# Mutating a minibinder against tryptophan synthase

The target was tryptophan synthase from a flowering plant, possibly a single domain of it: PSQRKSPRHLTAGTPSRGASQQPGRSPPAATMGDGKRSVAETFSNLRERGKTAFIPFITAGDPDLATTSKALRILDSCGSDVIELGVPYSDPLADGPVIQAAASRALKKGTKLGSVLAMLTEVIPELSCPIVLFTYYNPILKSGVRNFMAKIKQAGVHGLVVPDLPLEETTLLRSEATMHDIELVLLTTPTTPTERMKEITKASEGFVYLVS

The starting binder was a 64-residue miniprotein: QYGFSLVVNIAELVEEFEKMSPEELAEKLREREKEERERVRKELGMDEETFEEALAKGYKAVSQ

Computed backbone of the complex, before any changes:
């Protein structure tokens, strides 16, 4: 049986806003891998259809970036609505033990933000769903917030989760994310106190529930 | 809308993809998600309606 796929992704995505899945042109910078819906549009469309979002999470570089690239394509082909990709970090205070072990393996292989973004630049144009990057704050600061946002946008990343950034410290990051069309998702947990959750909800345009 | 993240083991995912079609793997992953949701709901002591409402608030995009 043939593995040859026709380009039938023509209608797999969702249209609206000029965010087209059918890149009929490949001009220079305008084709920077965008033909996908934003995370917000994805959730809006699912809500209209009464459907539940499928959002897998994997750690980049575990066991290596080639395998990560393959897994992203597999997950996309399985109907993921959003894929979360974790950048391994040496001090992952917010991660549970499974993610910590994966990050440790990836770090031993030398996985770094730059190599993750290089891999994403190549694979994201093949994907139908948006990628949300999960990364700790210190690496963002080391890159420079503006420079970091430019780099992830250039790689085709749609959204960003920063698990160790408290709401009170998000002003600069949120401003820079907005300027680069990066969707900043804030986290809550089931144990977040109610009043704190109200504050997060007011400031955030998105939430992620983490179970662990 | 809904915001449940399913942590996926990469090695297992690739192995299973070699054994089955993308459609079969999608069904398997959806079943795992369903099982994980039920496990988490029970750990939190929530009824189904309360849990689904919490999930609907979980992944709001931050662009705009």
């Amino acid at each position: 049986p043939s593995q040859r796929k026709s380009p039938r992704h023509l209608t797999a995505g969702t249209p609206s806003r000029g965010a087209s899945q059918q890149p009929g042109r490949s001009p220079p910078a305008a084709t920077m891998g965008d033909g996908k819906r934003s995370v917000a549009e994805t959730f809006s469309n699912l809500r209209e259809r009464g459907k539940t979002a499928f959002i897998p999470f994997i750690t980049a570089g575990d066991p290596d970036l080639a395998t990560t690239s393959k897994a992203l394509r597999i997950l996309d082909s399985c109907g993921s609505d959003v894929i979360e990709l974790g950048v391994p970090y040496s001090d992952p205070l917010a991660d549970g033990p499974v993610i910590q072990a994966a990050a440790s393996r990836a770090l031993k292989k030398g996985t770094k933000l730059g190599s993750v973004l290089a891999m994403l630049t190549e694979v994201i144009p093949e994907l139908s769903c948006p990628i949300v990057l999960f990364t700790y704050y210190n690496p963002i600061l080391k890159s420079g917030v503006r420079n970091f946002m430019a780099k992830i946008k250039q790689a085709g990343v749609h959204g960003l989760v920063v698990p160790d950034l408290p709401l009170e410290e998000t002003t600069l990051l949120r401003s820079e994310a907005t300027m680069h069309d990066i969707e900043l998702v804030l986290l809550t947990t089931p144990t977040t106190p109610t009043e704190r959750m109200k504050e997060i909800t007011k400031a955030s345009e998105g939430f992620v529930y983490l179970v662990s | 809308q809904y915001g449940f993240s399913l942590v996926v083991n990469i090695a297992e995912l690739v192995e299973e993809f070699e054994k089955m079609s993308p459609e079969e793997l999608a069904e398997k992953l959806r079943e795992r998600e369903k099982e994980e949701r039920e496990r988490v709901r029970k750990e939190l002591g929530m009824d189904e309606e309360t849990f689904e409402e919490a999930l609907a608030k979980g992944y709001k995009a931050v662009s705009q």

The site centered on target residues F54 to I58. Binder L6 and V8, in an extended N-terminal loop, made backbone hydrogen bonds with this stretch. Binder helix 1 lay against the target helix carrying A71, I74 and L75, while helix 2 covered target C78 and F54. Near the binder's C-terminus, G58 and K60 paired with the backbone of target G206 to V208.

All structures and binding outcomes here were predicted by computer, and none was measured. Each design was compared with the parent sequence, the best one up to that point.

## Design 1: Q1K, E33W and A54V

Binder Q1 rested on target F43 and R47 and hydrogen-bonded to the K51 backbone. Binder E33 grazed target A53 and F54, and binder A54 had no stable contact.

Predicted affinity was essentially unchanged, and the parent sequence was kept. In a shifted pose, W33 lay against target F54, but binder R30 lost that contact. K1 and V54 only brushed target A94 and L210, respectively. Gains and losses may have canceled.

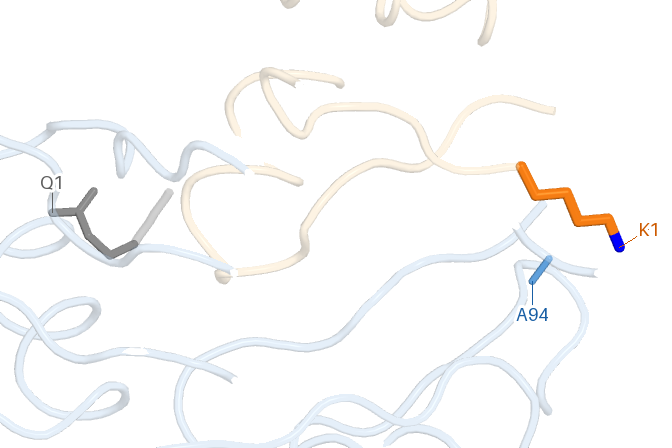
Q1K near target A94, with the old binder overlaid on the new pose, the old side chain in gray, the new in orange and the target in blue. Throughout, dashed lines are the polar contacts of just the one model drawn; a bond that most other predictions lack is treated as absent in the text.

## Design 2: A26Q, E33F and V40I

All three mutations fell in helix 2, where A26 sat against target C78, E33 skimmed target A53 and F54, and V40 made no lasting contact.

The calculation disfavored the combination. It produced no reliable pose, so the cause was unclear, although glutamine may have been too long for the space beside target C78.

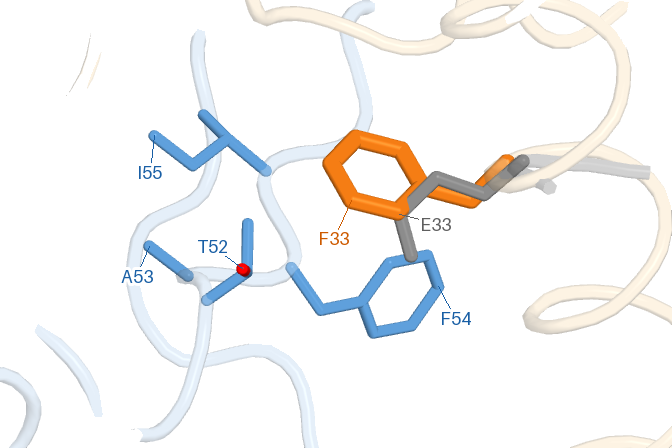
E33F beside target T52, A53, F54 and I55.

## Design 3: S5N, L29K and K60Y

Binder S5 hydrogen-bonded to target E84, L29 leaned on target F54, and K60 ran along target G206 and F207, backbone to backbone.

Predicted affinity was far lower, and the binder could not be placed with confidence. Putting a charged lysine against the target F54 ring was a plausible cost, but the three effects could not be separated.

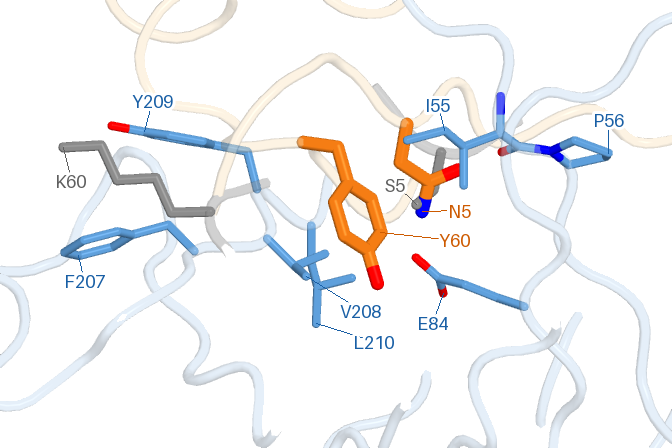
K60Y and S5N overlaid on the earlier pose, with target I55, E84, F207 and V208.

## Design 4: S5D, L29W and K60P

The same binder positions changed again: the serine bonded to target E84, the leucine on target F54 and the lysine paired with target G206 and F207.

This set was strongly disfavored by the calculation and gave no dependable pose. On chemical grounds, aspartate could have repelled target E84, and proline lacks the amide hydrogen often used in backbone pairing.

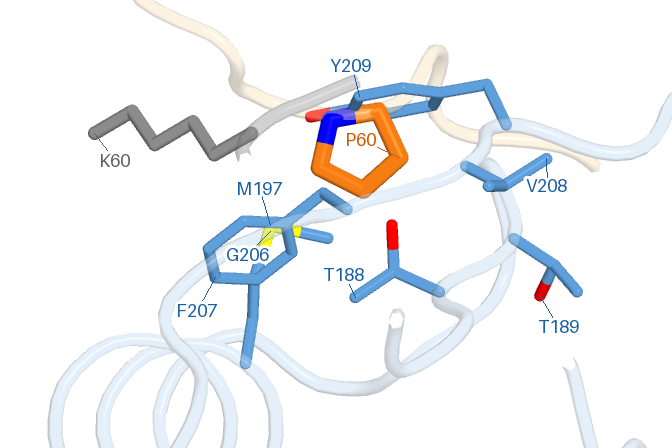
K60P superposed on the earlier pose, near target G206, F207, V208 and Y209.

## Design 5: Y2H, G3V and G58W

Binder Y2 contacted target T52, and G3 lightly touched target F43, I55 and Y209. Binder G58 paired with the backbone of target V208.

Predicted affinity fell steeply, with no trustworthy pose to inspect. Glycine permits close approaches and unusual backbone angles, so replacing either one may have strained its loop.

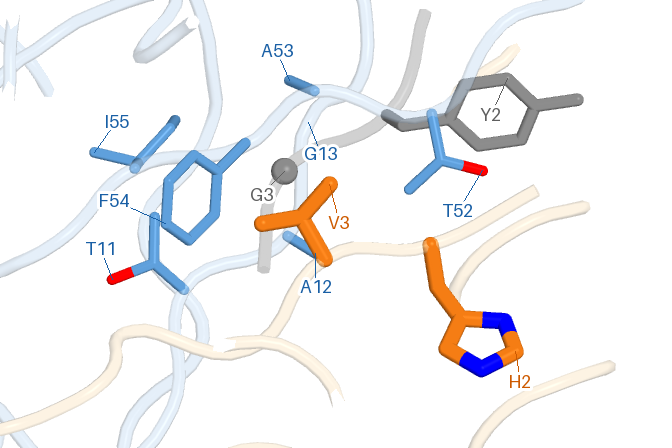
G3V and Y2H with target T52, A53, F54 and I55.

## Design 6: Y59A

This single mutation removed a ring in the binder's C-terminal loop that lay against target V208.

The calculation rated it about level with the parent sequence, which stayed in place. The pose moved and A59 met target M197, suggesting that the ring was dispensable.

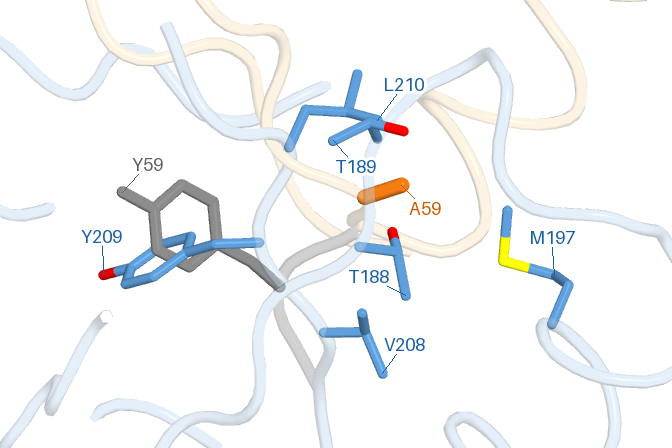
Y59A near target M197 and V208, with the old binder laid over the new pose.

## Design 7: L13M, L29M and Y59R

Binder L13 nestled among target A71, I74 and L75, while L29 touched target F54 and Y59 touched target V208.

Predicted affinity was lower, and no convincing pose emerged. Since Y59 had tolerated alanine, losing its ring was an unlikely explanation. The new charge, or flexible methionines replacing branched leucines, may have mattered more.

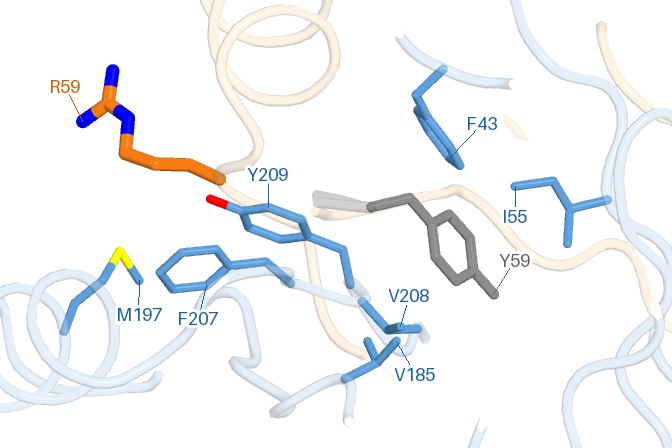
Y59R placed on the earlier pose, with target F43, F207, V208 and Y209.

## Design 8: V62R

V62, near the binder's C-terminus, made only glancing contact with target E183 and L184.

The calculation favored this mutation, and V62R entered the parent sequence. The arginine formed a salt bridge with target E183 and lay against V185, so its reach and charge probably both helped. The pose also shifted, bringing binder I10 onto target T68.

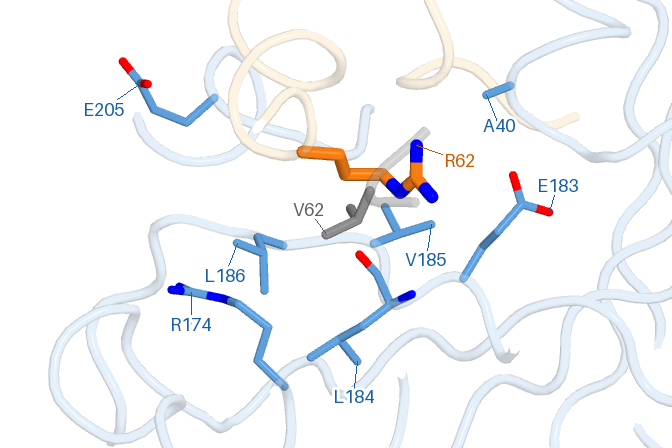
V62R with target E183, L184 and V185.

## Design 9: I10H, A26Y and Y59M

In the new parent sequence, binder I10 sat among target I58, P63, T67, T68 and A71. Binder A26 faced target C78, and Y59 now rested on target F43.

Predicted affinity dropped, despite several new contacts. H10 hydrogen-bonded to target T68 and the D62 backbone, and Y26 spread over target F54, C78 and G79, while M59 merely grazed the target. However, binder L13 lost target I74 and binder L29 lost target C78. The additions may not have repaid the hydrophobic packing lost as the pose moved.

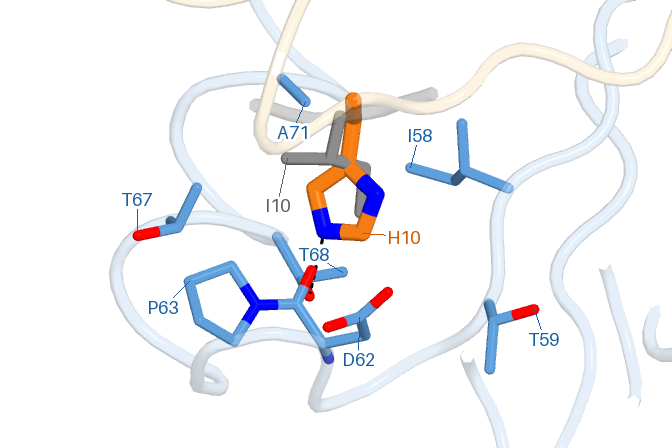
I10H among target I58, D62, T67, T68 and A71.

## Design 10: T50E

T50, in binder helix 3, had no persistent contact with the target.

The mutation was heavily disfavored by the calculation. E50 had no stable partner either, yet the pose changed, separating binder I10 from target P63 and T68, and binder V14 from target K70. Local contacts did not explain this; an effect on the binder's own fold was one possibility.

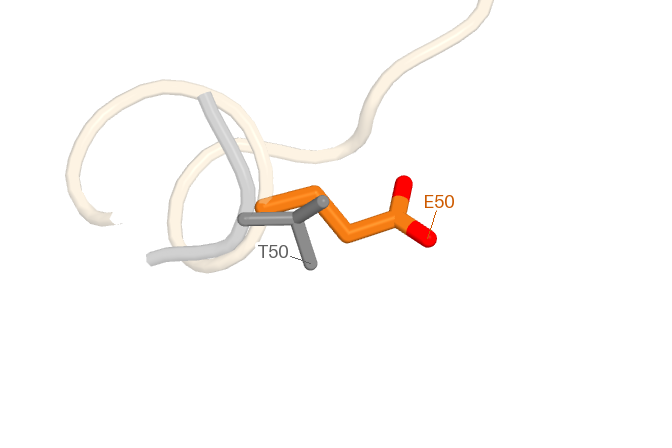
T50E with the old binder overlaid on the new pose and no target residue near enough to draw.

## Design 11: P22I, Y59A and K60Y

P22, early in binder helix 2, just reached target C78. Binder Y59 lay on target F43, and K60 no longer had a steady partner.

Predicted affinity was higher, and all three mutations were carried forward. In the adjusted pose, I22 covered target S77 and C78, Y60 leaned on target R47, and A59 only skimmed target F43. The added packing at 22 or 60 probably helped, though neither was tested alone. K60Y had also appeared in design 3, so a disfavored combination did not rule out each of its members.

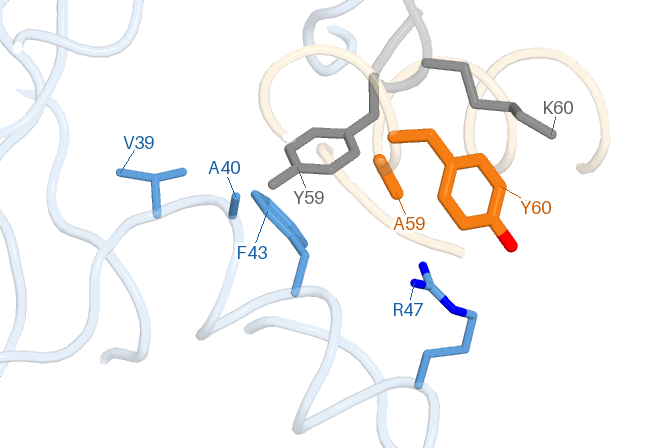
Y59A and K60Y beside target V39, A40, F43 and R47.

## Design 12: Y2L, F17L and L44A

Each mutation shrank a binder side chain: Y2 on target F43, F17 on target I74 and L44 on target P190.

The calculation disfavored the result. L2 moved to target F207 and V208, L17 kept target I74, and A44 lost touch with the target. Reduced hydrophobic bulk may have outweighed the gains elsewhere, which included a hydrogen bond from binder Y60 to target E84.

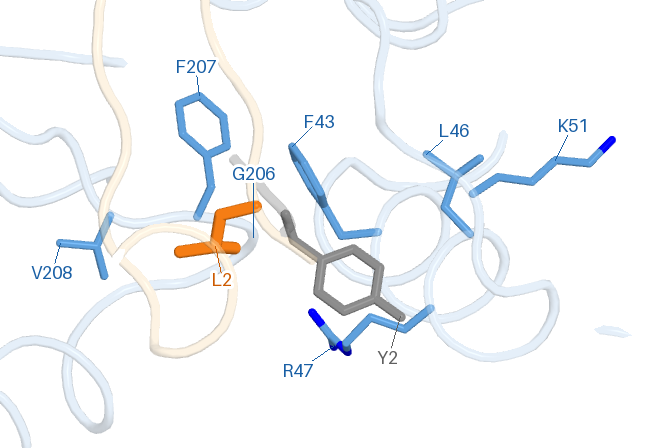
Y2L with target F43, F207 and V208.

## Design 13: L13H, F17M and E36Q

Binder L13 fitted against target A71, I74 and L75, with binder F17 also on I74. E36, in helix 2, had no regular contact.

Predicted affinity was much lower. M17 still reached target I74 and Q36 stayed uninvolved, but H13 disengaged and binder I10 lost target P63, T67 and T68. A new salt bridge from binder E18 to target K70 did not compensate. Polar histidine on a nonpolar patch seemed the likeliest cause, although it was not isolated.

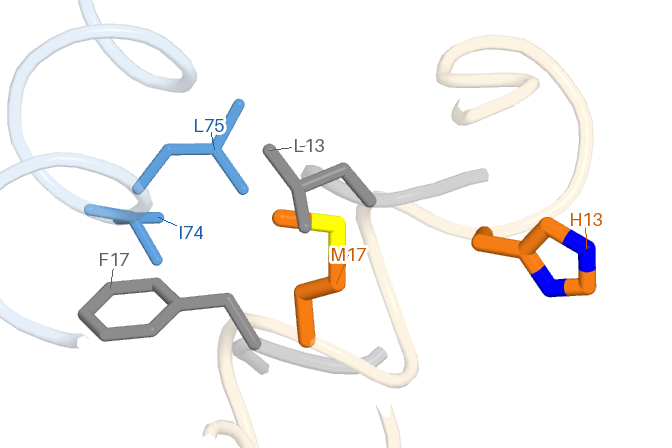
L13H and F17M near target I74 and L75, with the old binder superposed on the new pose.

## Design 14: L25F

L25, in binder helix 2, abutted target C78.

This one mutation lowered predicted affinity sharply. F25 touched both I74 and C78 of the target, but the binder shifted and its I22 came off C78. The rigid ring probably fitted poorly between the helices, even though it reached more of the target.

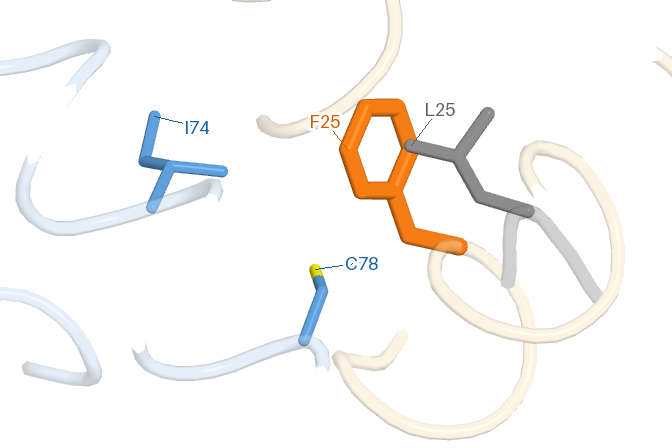
L25F against target I74 and C78.

## Design 15: Y2W

Binder Y2, in the N-terminal loop, rested against target F43.

Tryptophan was favored by the calculation and joined the parent sequence. W2 settled among target V39, F43, I55 and V185, and its larger ring likely filled this hydrophobic pocket better. That reading also suited the losses in designs carrying histidine or leucine here. As the pose adjusted, binder Q1 hydrogen-bonded to target R47, and binder Y60 to target E84.

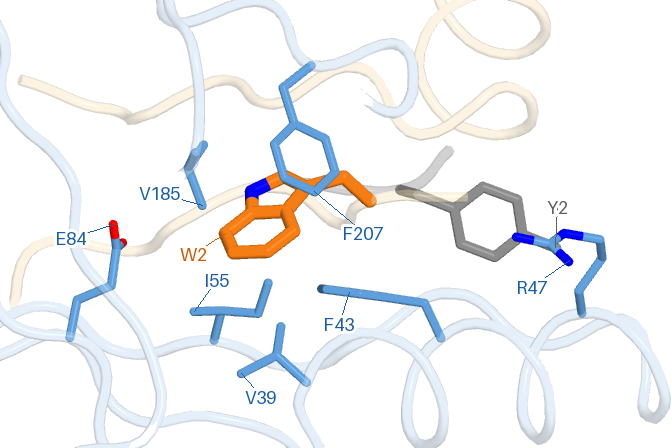
Y2W among target V39, F43, I55 and V185.

## Design 16: L6Y, M20L and A56E

Binder L6 paired through its backbone with target I55 and F57. Binder M20 had no stable contact, and A56 brushed target R47.

Predicted affinity rose, and all three mutations were kept. Y6 preserved the backbone pairing and added packing against target F54, while L20 and E56 gained no contacts. Elsewhere, binder V8 gained target P56 and binder E33 gained target F54, though binder I10 lost target P63, T67 and T68. Y6 offered the most visible explanation, but its companions could have contributed.

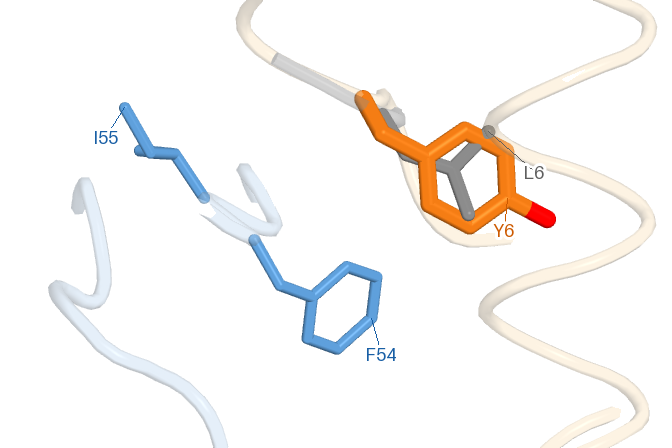
L6Y beside target F54 and I55.

## The accumulated mutations

Design 16 was the best overall, with far higher predicted affinity than the start and a confidently modelled interface. It carried Y2W, L6Y, M20L, P22I, A56E, Y59A, K60Y and V62R.

Its sequence was: QWGFSYVVNIAELVEEFEKLSIEELAEKLREREKEERERVRKELGMDEETFEEALEKGAYARSQ

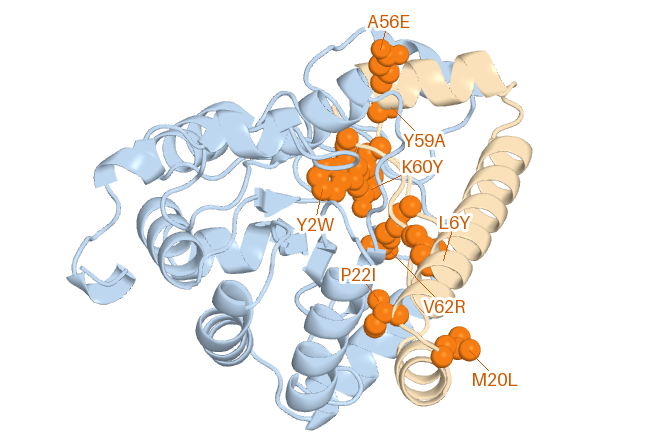
The whole final complex, with the target in pale blue, the binder in pale orange and side chains that differ from the start as orange spheres.

## What the predictions favored

The predictions favored a binder that paired its backbone at positions 6 and 8 with target I55 and F57, and surrounded that pairing with hydrophobic side chains. A large aromatic suited position 2, where tryptophan filled the pocket lined by target V39, F43, I55 and V185. Binder Y6 and L29 covered target F54, and S5 hydrogen-bonded to target E84.

Along the target helix from K70 to C78, the preferred binder residues were branched aliphatics at 13, 22 and 25, phenylalanine at 17 and alanine at 26. Of these, only position 25 was tested alone.

In the binder's tail, alanine sufficed at 59, while Y60 hydrogen-bonded to target E84 and paired with the V208 backbone. Arginine was favored at 62, although its salt bridge moved from target E183 to D95 by the final model, leaving its exact partner less certain.

The clearest things to avoid were phenylalanine at binder position 25 and glutamate at 50, each strongly disfavored alone. Combined mutations also argued, more tentatively, against polar or charged residues at 10, 13 and 29, smaller side chains at 2, replacements for S5, bulk at G3 or G58, and proline at 60.